Nanobody changes against a bacterial DUF2171 protein

A histidine followed by two glycines marks one loop of the site on this target, a bacterial DUF2171 domain-containing protein. With no side chains on the glycines, that stretch offers a binder mostly backbone. The rest of the site is a mix of polar and nonpolar residues on other loops and strands.

Target sequence, possibly a single domain of the protein: MATKNFHTVSDEHGGVNVGTKFKMIKDHKEVQGILSEGVEVILDSIVHFPTRYCLKDDIGRIWTVPIHSVIPIPE

Starting binder, a 113-residue nanobody: EVQLVESGGGVVQPGGSLRLSCVASRITVSNVNMAWYRQTPGNQRDWLATIEIDGNKDYADSVKGRFTVSRDNAKNTVYLQMNSLRPEDTALYYCRDLYRDYWGQGTLVTVSS

This is the structural model for those sequences.
Amino acid sequence: MATKNFHTVSDEHGGVNVGTKFKMIKDHKEVQGILSEGVEVILDSIVHFPTRYCLKDDIGRIWTVPIHSVIPIPE
Amino acid sequence: EVQLVESGGGVVQPGGSLRLSCVASRITVSNVNMAWYRQTPGNQRDWLATIEIDGNKDYADSVKGRFTVSRDNAKNTVYLQMNSLRPEDTALYYCRDLYRDYWGQGTLVTVSS
Repeated sequence: MATKNFHTVSDEHGGVNVGTKFKMIKDHKEVQGILSEGVEVILDSIVHFPTRYCLKDDIGRIWTVPIHSVIPIPE
Repeated sequence: EVQLVESGGGVVQPGGSLRLSCVASRITVSNVNMAWYRQTPGNQRDWLATIEIDGNKDYADSVKGRFTVSRDNAKNTVYLQMNSLRPEDTALYYCRDLYRDYWGQGTLVTVSS
């Protein structure tokens, strides 16, 4: 029971982990403002149903972004 | 490295159906989130559908109810079933590995009136 109930929040999914760097490939709007295309962000957590990345910008704001709106930055 | 090869495109009349295939190598499609996109000349690639590692699916509003993404893990292949096709669905269709940001070379779908 408990193992099936905990797919909704994770720190790893689809080969990415917390701390992975991403670049926005389109503008993303929330009530707090706009996270613009080209901005670099860091994966803070992953939420599900549907899967979205919670991304932290350089001033510490958290954005909840569809997984298709970002690309990973190669190391 | 990873290779993604799309196929199944062609010419179809409005209202028709096609099934696109994306055969992957050097990755296991059930271990990554995969997506379908399409592109018309002079425009950016538009996201259409995602199939996640746990089997959850998501669709753009423009294709909900008409397109279905699926996969066959034994064949390492992702599919896009396209029904009720319209002339505006004419495009080059790509699959994408969302983890490593790999793309296929595309398969052309033409819906002609």

Residues are numbered sequentially along each chain, not by an antibody scheme. Every structure and binding outcome here was predicted from a model of the interface, and none was measured. The starting nanobody could not be placed on the target with confidence.

The first mutant, Y99L in CDR3, was computed to be positive for binding relative to the start. The binder now had a credible position, with its L99 resting on the target's G15 and V16. A smaller nonpolar side chain probably suited this stretch of backbone and valine better than a phenol ring. The change was kept.

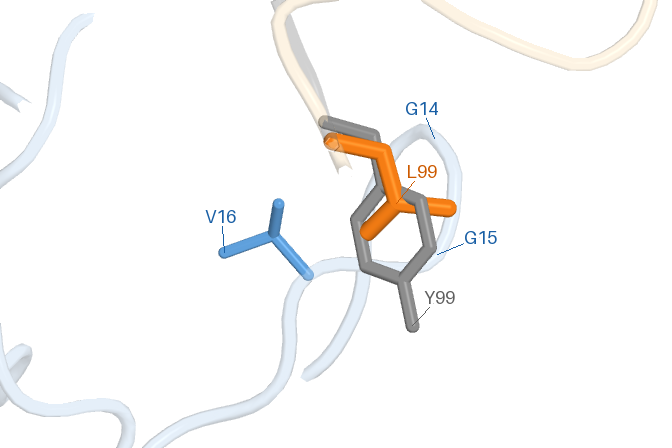
Y99L beside target G14, G15 and V16, with the old side chain in gray, the new one in orange and target residues in blue. Dashes in these pictures mark polar contacts in a single prediction; some don't hold up in repeat predictions, and the text doesn't count them.

Predicted binding improved after I53V in CDR2. Isoleucine had touched the target's H13 and G14, whereas valine touched only G14, and the binder's E52 went from leaning on H13 to hydrogen bonding with it. The shorter side chain may have left room for that bond. This mutant, carrying L99 and V53, became the best design so far.

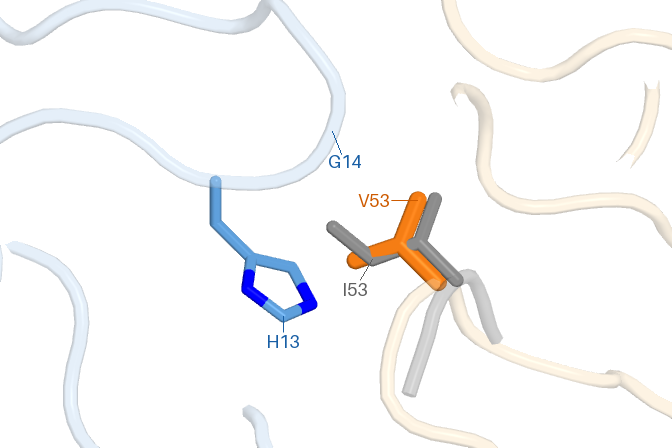
I53V with target H13 and G14.

Were the binder to take on L99E, the expected result would be a loss of binding. Glutamate still lay against the target's G15 and V16, but the binder's D101 lost contact with target P72. Neither glycine nor valine can balance a charge, which probably made the same spot costly for a carboxylate. Leucine stayed.

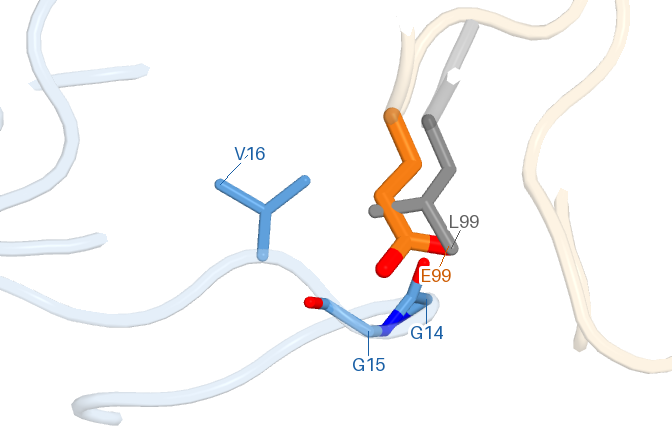
L99E with target G14, G15 and V16.

Against the best design so far, N56I in CDR2 was computed to be about flat for binding. Asparagine had only grazed the target's F49, while isoleucine settled against it, and the binder's E52 gained a hydrogen bond to the backbone of target T51. These contacts looked favorable and did not explain the lack of gain. The change was not kept.

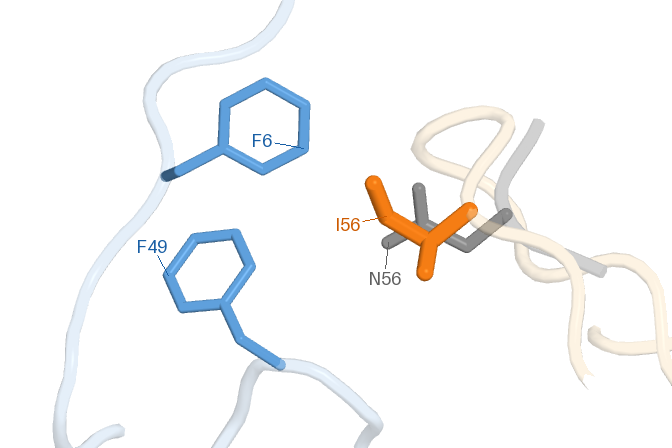
N56I with target F6 and F49.

Modelled binding deteriorated after L99I. Isoleucine held on to the target's V16 but lost leucine's contact with G15, and a new contact between binder L98 and target H68 did not compensate. The two isomers are similarly hydrophobic, so shape was the likely difference: isoleucine branches closer to its own backbone.

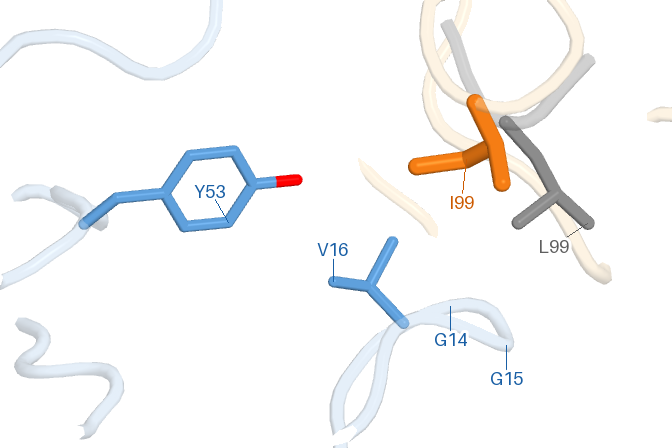
L99I with target G14, G15, V16 and Y53.

With V53L, the predicted result was a loss of binding. Leucine touched the target's H13 as well as G14, as the original isoleucine had. The binder's E52 lost its hydrogen bond to H13, and its D101 came away from target P72. Both larger side chains thus reached the histidine in designs lacking that bond, which suggested that they crowded it.

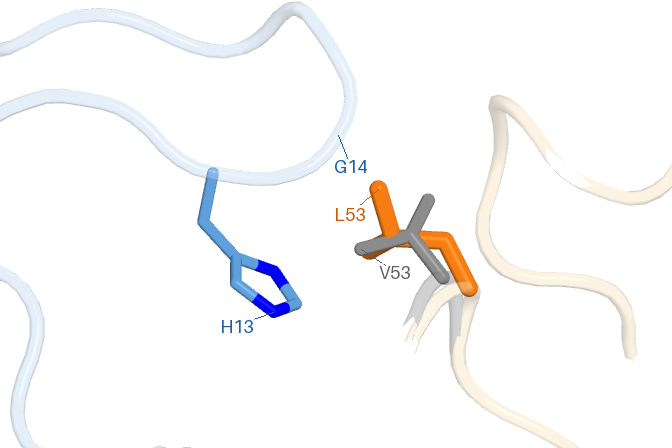
V53L with target H13 and G14.

The computed outcome of D101N in CDR3 was essentially flat for binding. Asparagine lay against the target's I71 and P72 just as aspartate had. The two are close in size and shape, so the charge seemed to matter little beside these nonpolar residues. The best design so far retained D101.

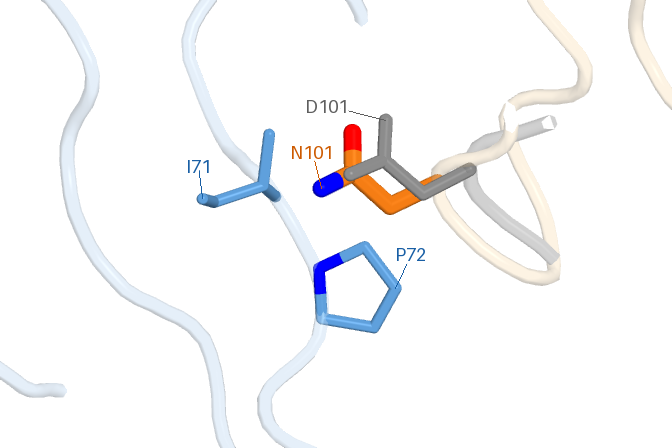
D101N with target I71 and P72.

Predicted binding deteriorated after L99Y, which restored the starting tyrosine, now alongside V53. The ring kept leucine's contacts with target G15 and V16 and reached G14, and tyrosine also hydrogen bonded to the G15 backbone. However, binder V53 lost its contact with G14, and binder E52 no longer rested on target T51. The bulkier residue may have made its contacts at the expense of CDR2.

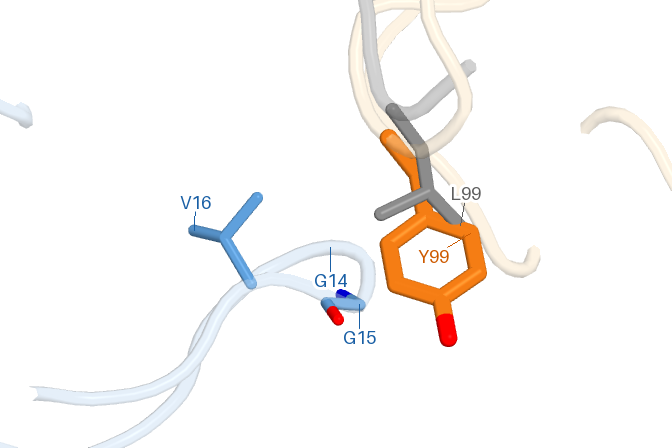
L99Y with target G14, G15 and V16.

Were the binder to take on E52F in CDR2, a large loss of binding would be expected. Glutamate had hydrogen bonded to the target's H13 and T51 while lying against T51 and I67. With phenylalanine, the binder could no longer be placed reliably. The ring cannot replace those bonds and may also have been too bulky for the space.

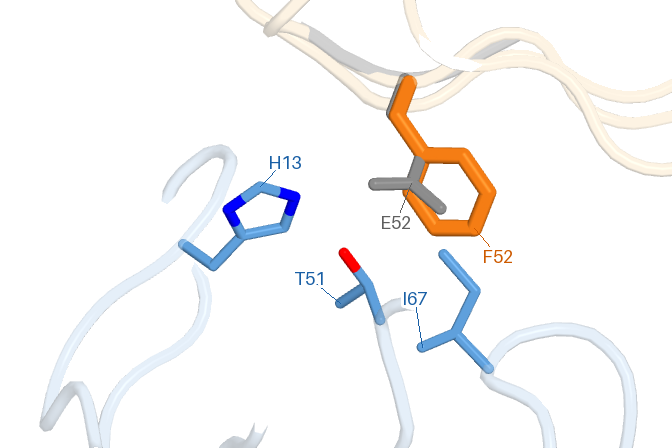
E52F laid onto the earlier design's pose, with target H13, T51 and I67.

Compared with the best design so far, L99N was computed to be negative for binding. Asparagine stayed on the target's V16 and hydrogen bonded to the G14 backbone, but gave up the contact with G15. Elsewhere, binder R96 came to touch target I71. As with tyrosine, a bond to the glycine backbone seemed a poor substitute for leucine's nonpolar fit.

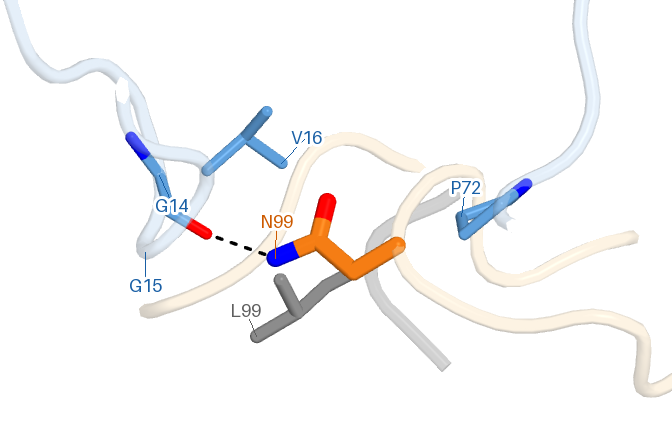
L99N with target G14, G15, V16 and P72.

Modelled binding deteriorated sharply after L98E in CDR3. Leucine had sat against the target's I67, and the glutamate mutant had no dependable bound arrangement. Replacing a hydrophobic pairing with a charge next to isoleucine was the likely cause.

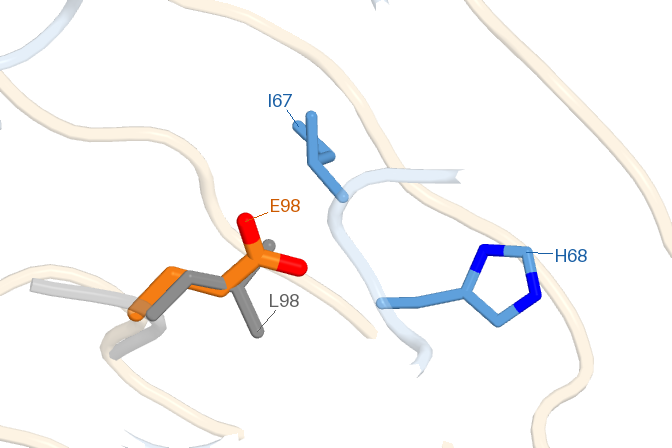
L98E laid onto the earlier design's pose, with target I67 and H68.

For N33G in CDR1, the predicted result was a large loss of binding. Asparagine had also rested on the target's I67, and without it the binder's position became uncertain. Glycine leaves no side chain to fill that space and may have loosened the loop as well.

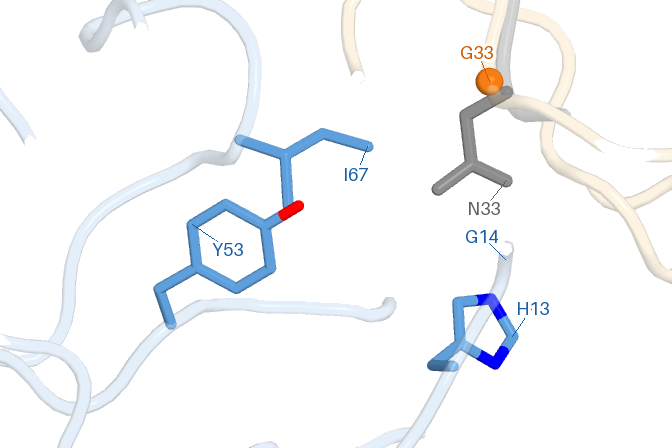
N33G with target H13, G14, Y53 and I67.

R96Y in CDR3 was computed to be negative for binding. Arginine had hydrogen bonded to the backbone of target V70. Tyrosine instead lay on target I71, which the binder's D101 stopped touching. Arginine's long, flexible donor probably reached the backbone in a way the rigid ring could not.

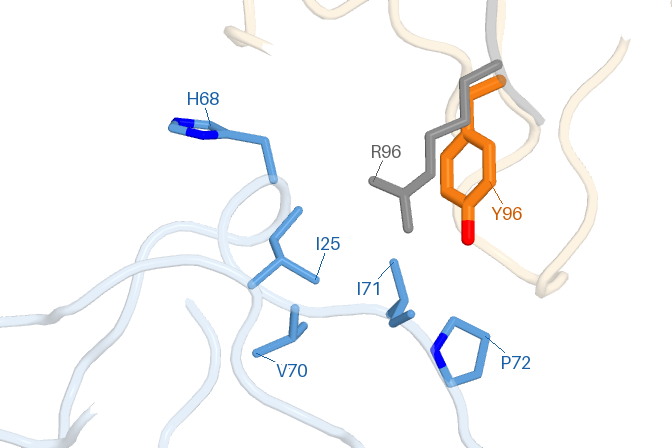
R96Y with target I25, H68, V70, I71 and P72.

Predicted binding deteriorated severely after R96D. Aspartate lost the bond to V70 and made no lasting contact with the target. Binder Y37 also lost its hydrogen bond to the backbone of target H68, while binder L99 and D101 came off target V16 and P72, respectively. A short acid cannot donate to a backbone carbonyl, and the wider losses suggested that R96 helped seat the binder.

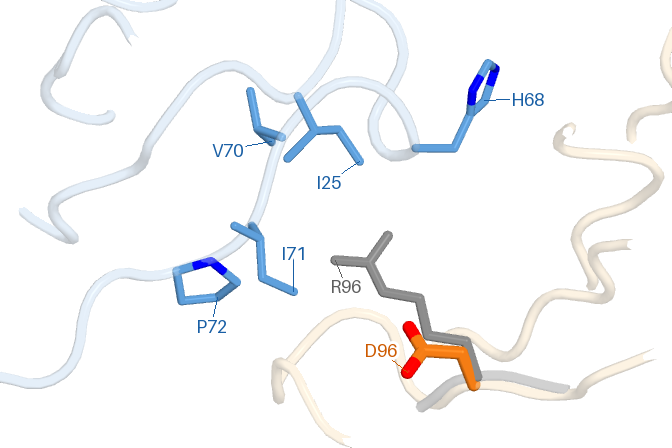
R96D with target I25, H68, V70, I71 and P72.

Were the binder to take on N33L, the modelled result would be a large loss of binding. Leucine touched the target's H13 in place of I67. Binder Y37 and R96 lost their bonds to the target backbone at H68 and V70, and binder V53 left G14, although binder D58 gained a salt bridge with target R52. Together with the glycine mutant, this suggested that the position needed asparagine's particular size and polarity.

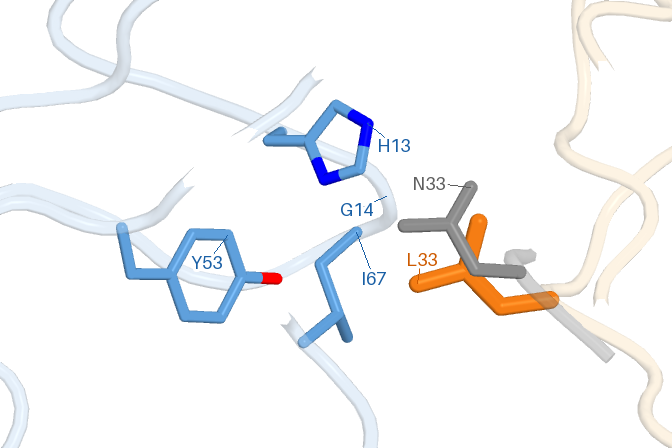
N33L with target H13, G14, Y53 and I67.

Against the best design so far, D58E in CDR2 was computed to be positive for binding. Aspartate had made no persistent contact there, whereas glutamate formed a salt bridge with the target's R52. The extra methylene probably brought the same charge within reach without disturbing the rest of the interface. The change joined L99 and V53 in the best design so far.

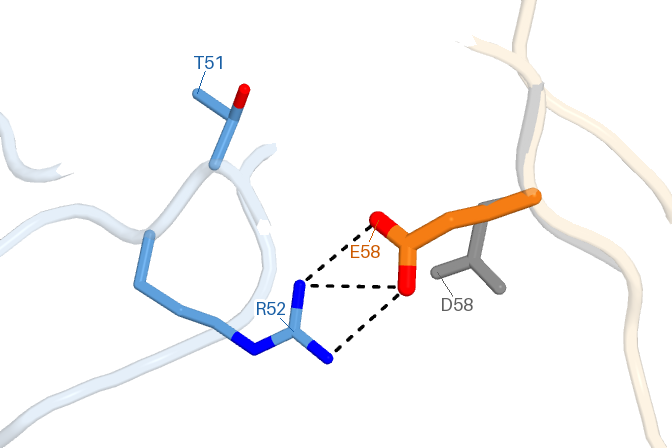
D58E with target T51 and R52.

Predicted binding remained comparable after V32E in CDR1. Both valine and glutamate only brushed the target's G14, which suggested a peripheral position with room for a charge. Binder R96 lost a hydrogen bond to the backbone of target H68, with no clear effect on the outcome. The change was not kept.

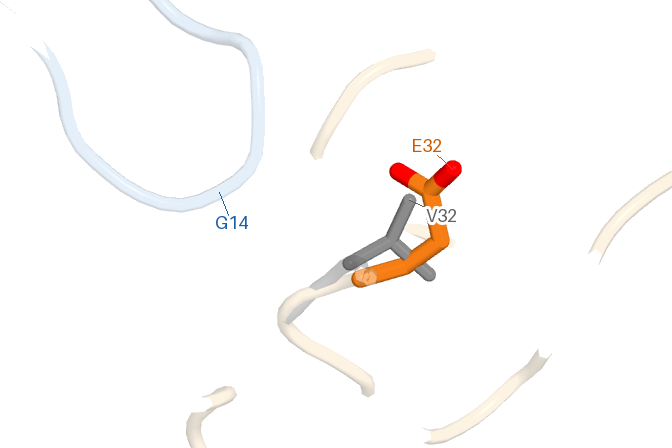
V32E with target G14.

The best design overall carried Y99L, I53V and D58E. It was predicted to bind far better than the start, although confidence in its interface was only moderate.

Final sequence: EVQLVESGGGVVQPGGSLRLSCVASRITVSNVNMAWYRQTPGNQRDWLATIEVDGNKEYADSVKGRFTVSRDNAKNTVYLQMNSLRPEDTALYYCRDLLRDYWGQGTLVTVSS

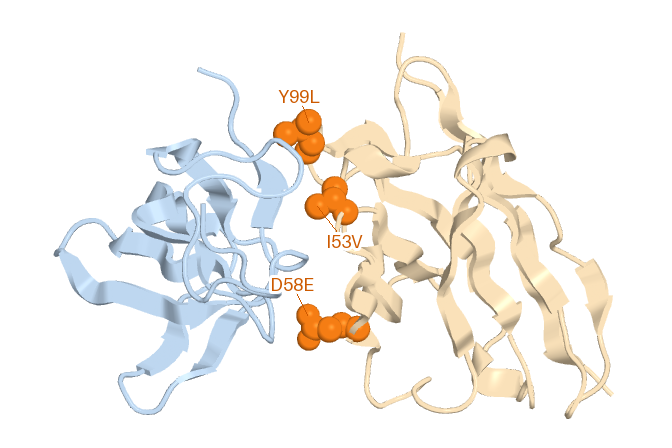
The whole final complex, with the target in pale blue, the binder in pale orange and the side chains that differ from the start as orange spheres.

At the target's histidine and glycine loop, the predictions favored polar partners for H13 and modest nonpolar ones for the residues after it. In the final model, binder E52 hydrogen bonded to H13 and T51, and binder N33 bonded to H13, with both also resting on I67. Valine at binder position 53 suited G14 better than isoleucine or leucine. Leucine at 99 suited G15 and V16 better than the charged, polar, aromatic and beta-branched alternatives tried.

Across the rest of the site, they favored hydrophobic L98 against target I67, the long donor R96 at the backbone of target H68 and V70, and an acid at 58 long enough to reach target R52. Framework residues Y37 and W47 also met H68 but were never varied. Position 101 accepted aspartate or asparagine against target I71 and P72, and the changes tried at 32 and 56 made little difference. The predictions weighed most heavily against an acid at binder position 96 or 98, phenylalanine at 52, and glycine or leucine at 33, and they did not reward added contacts that came at the cost of existing ones.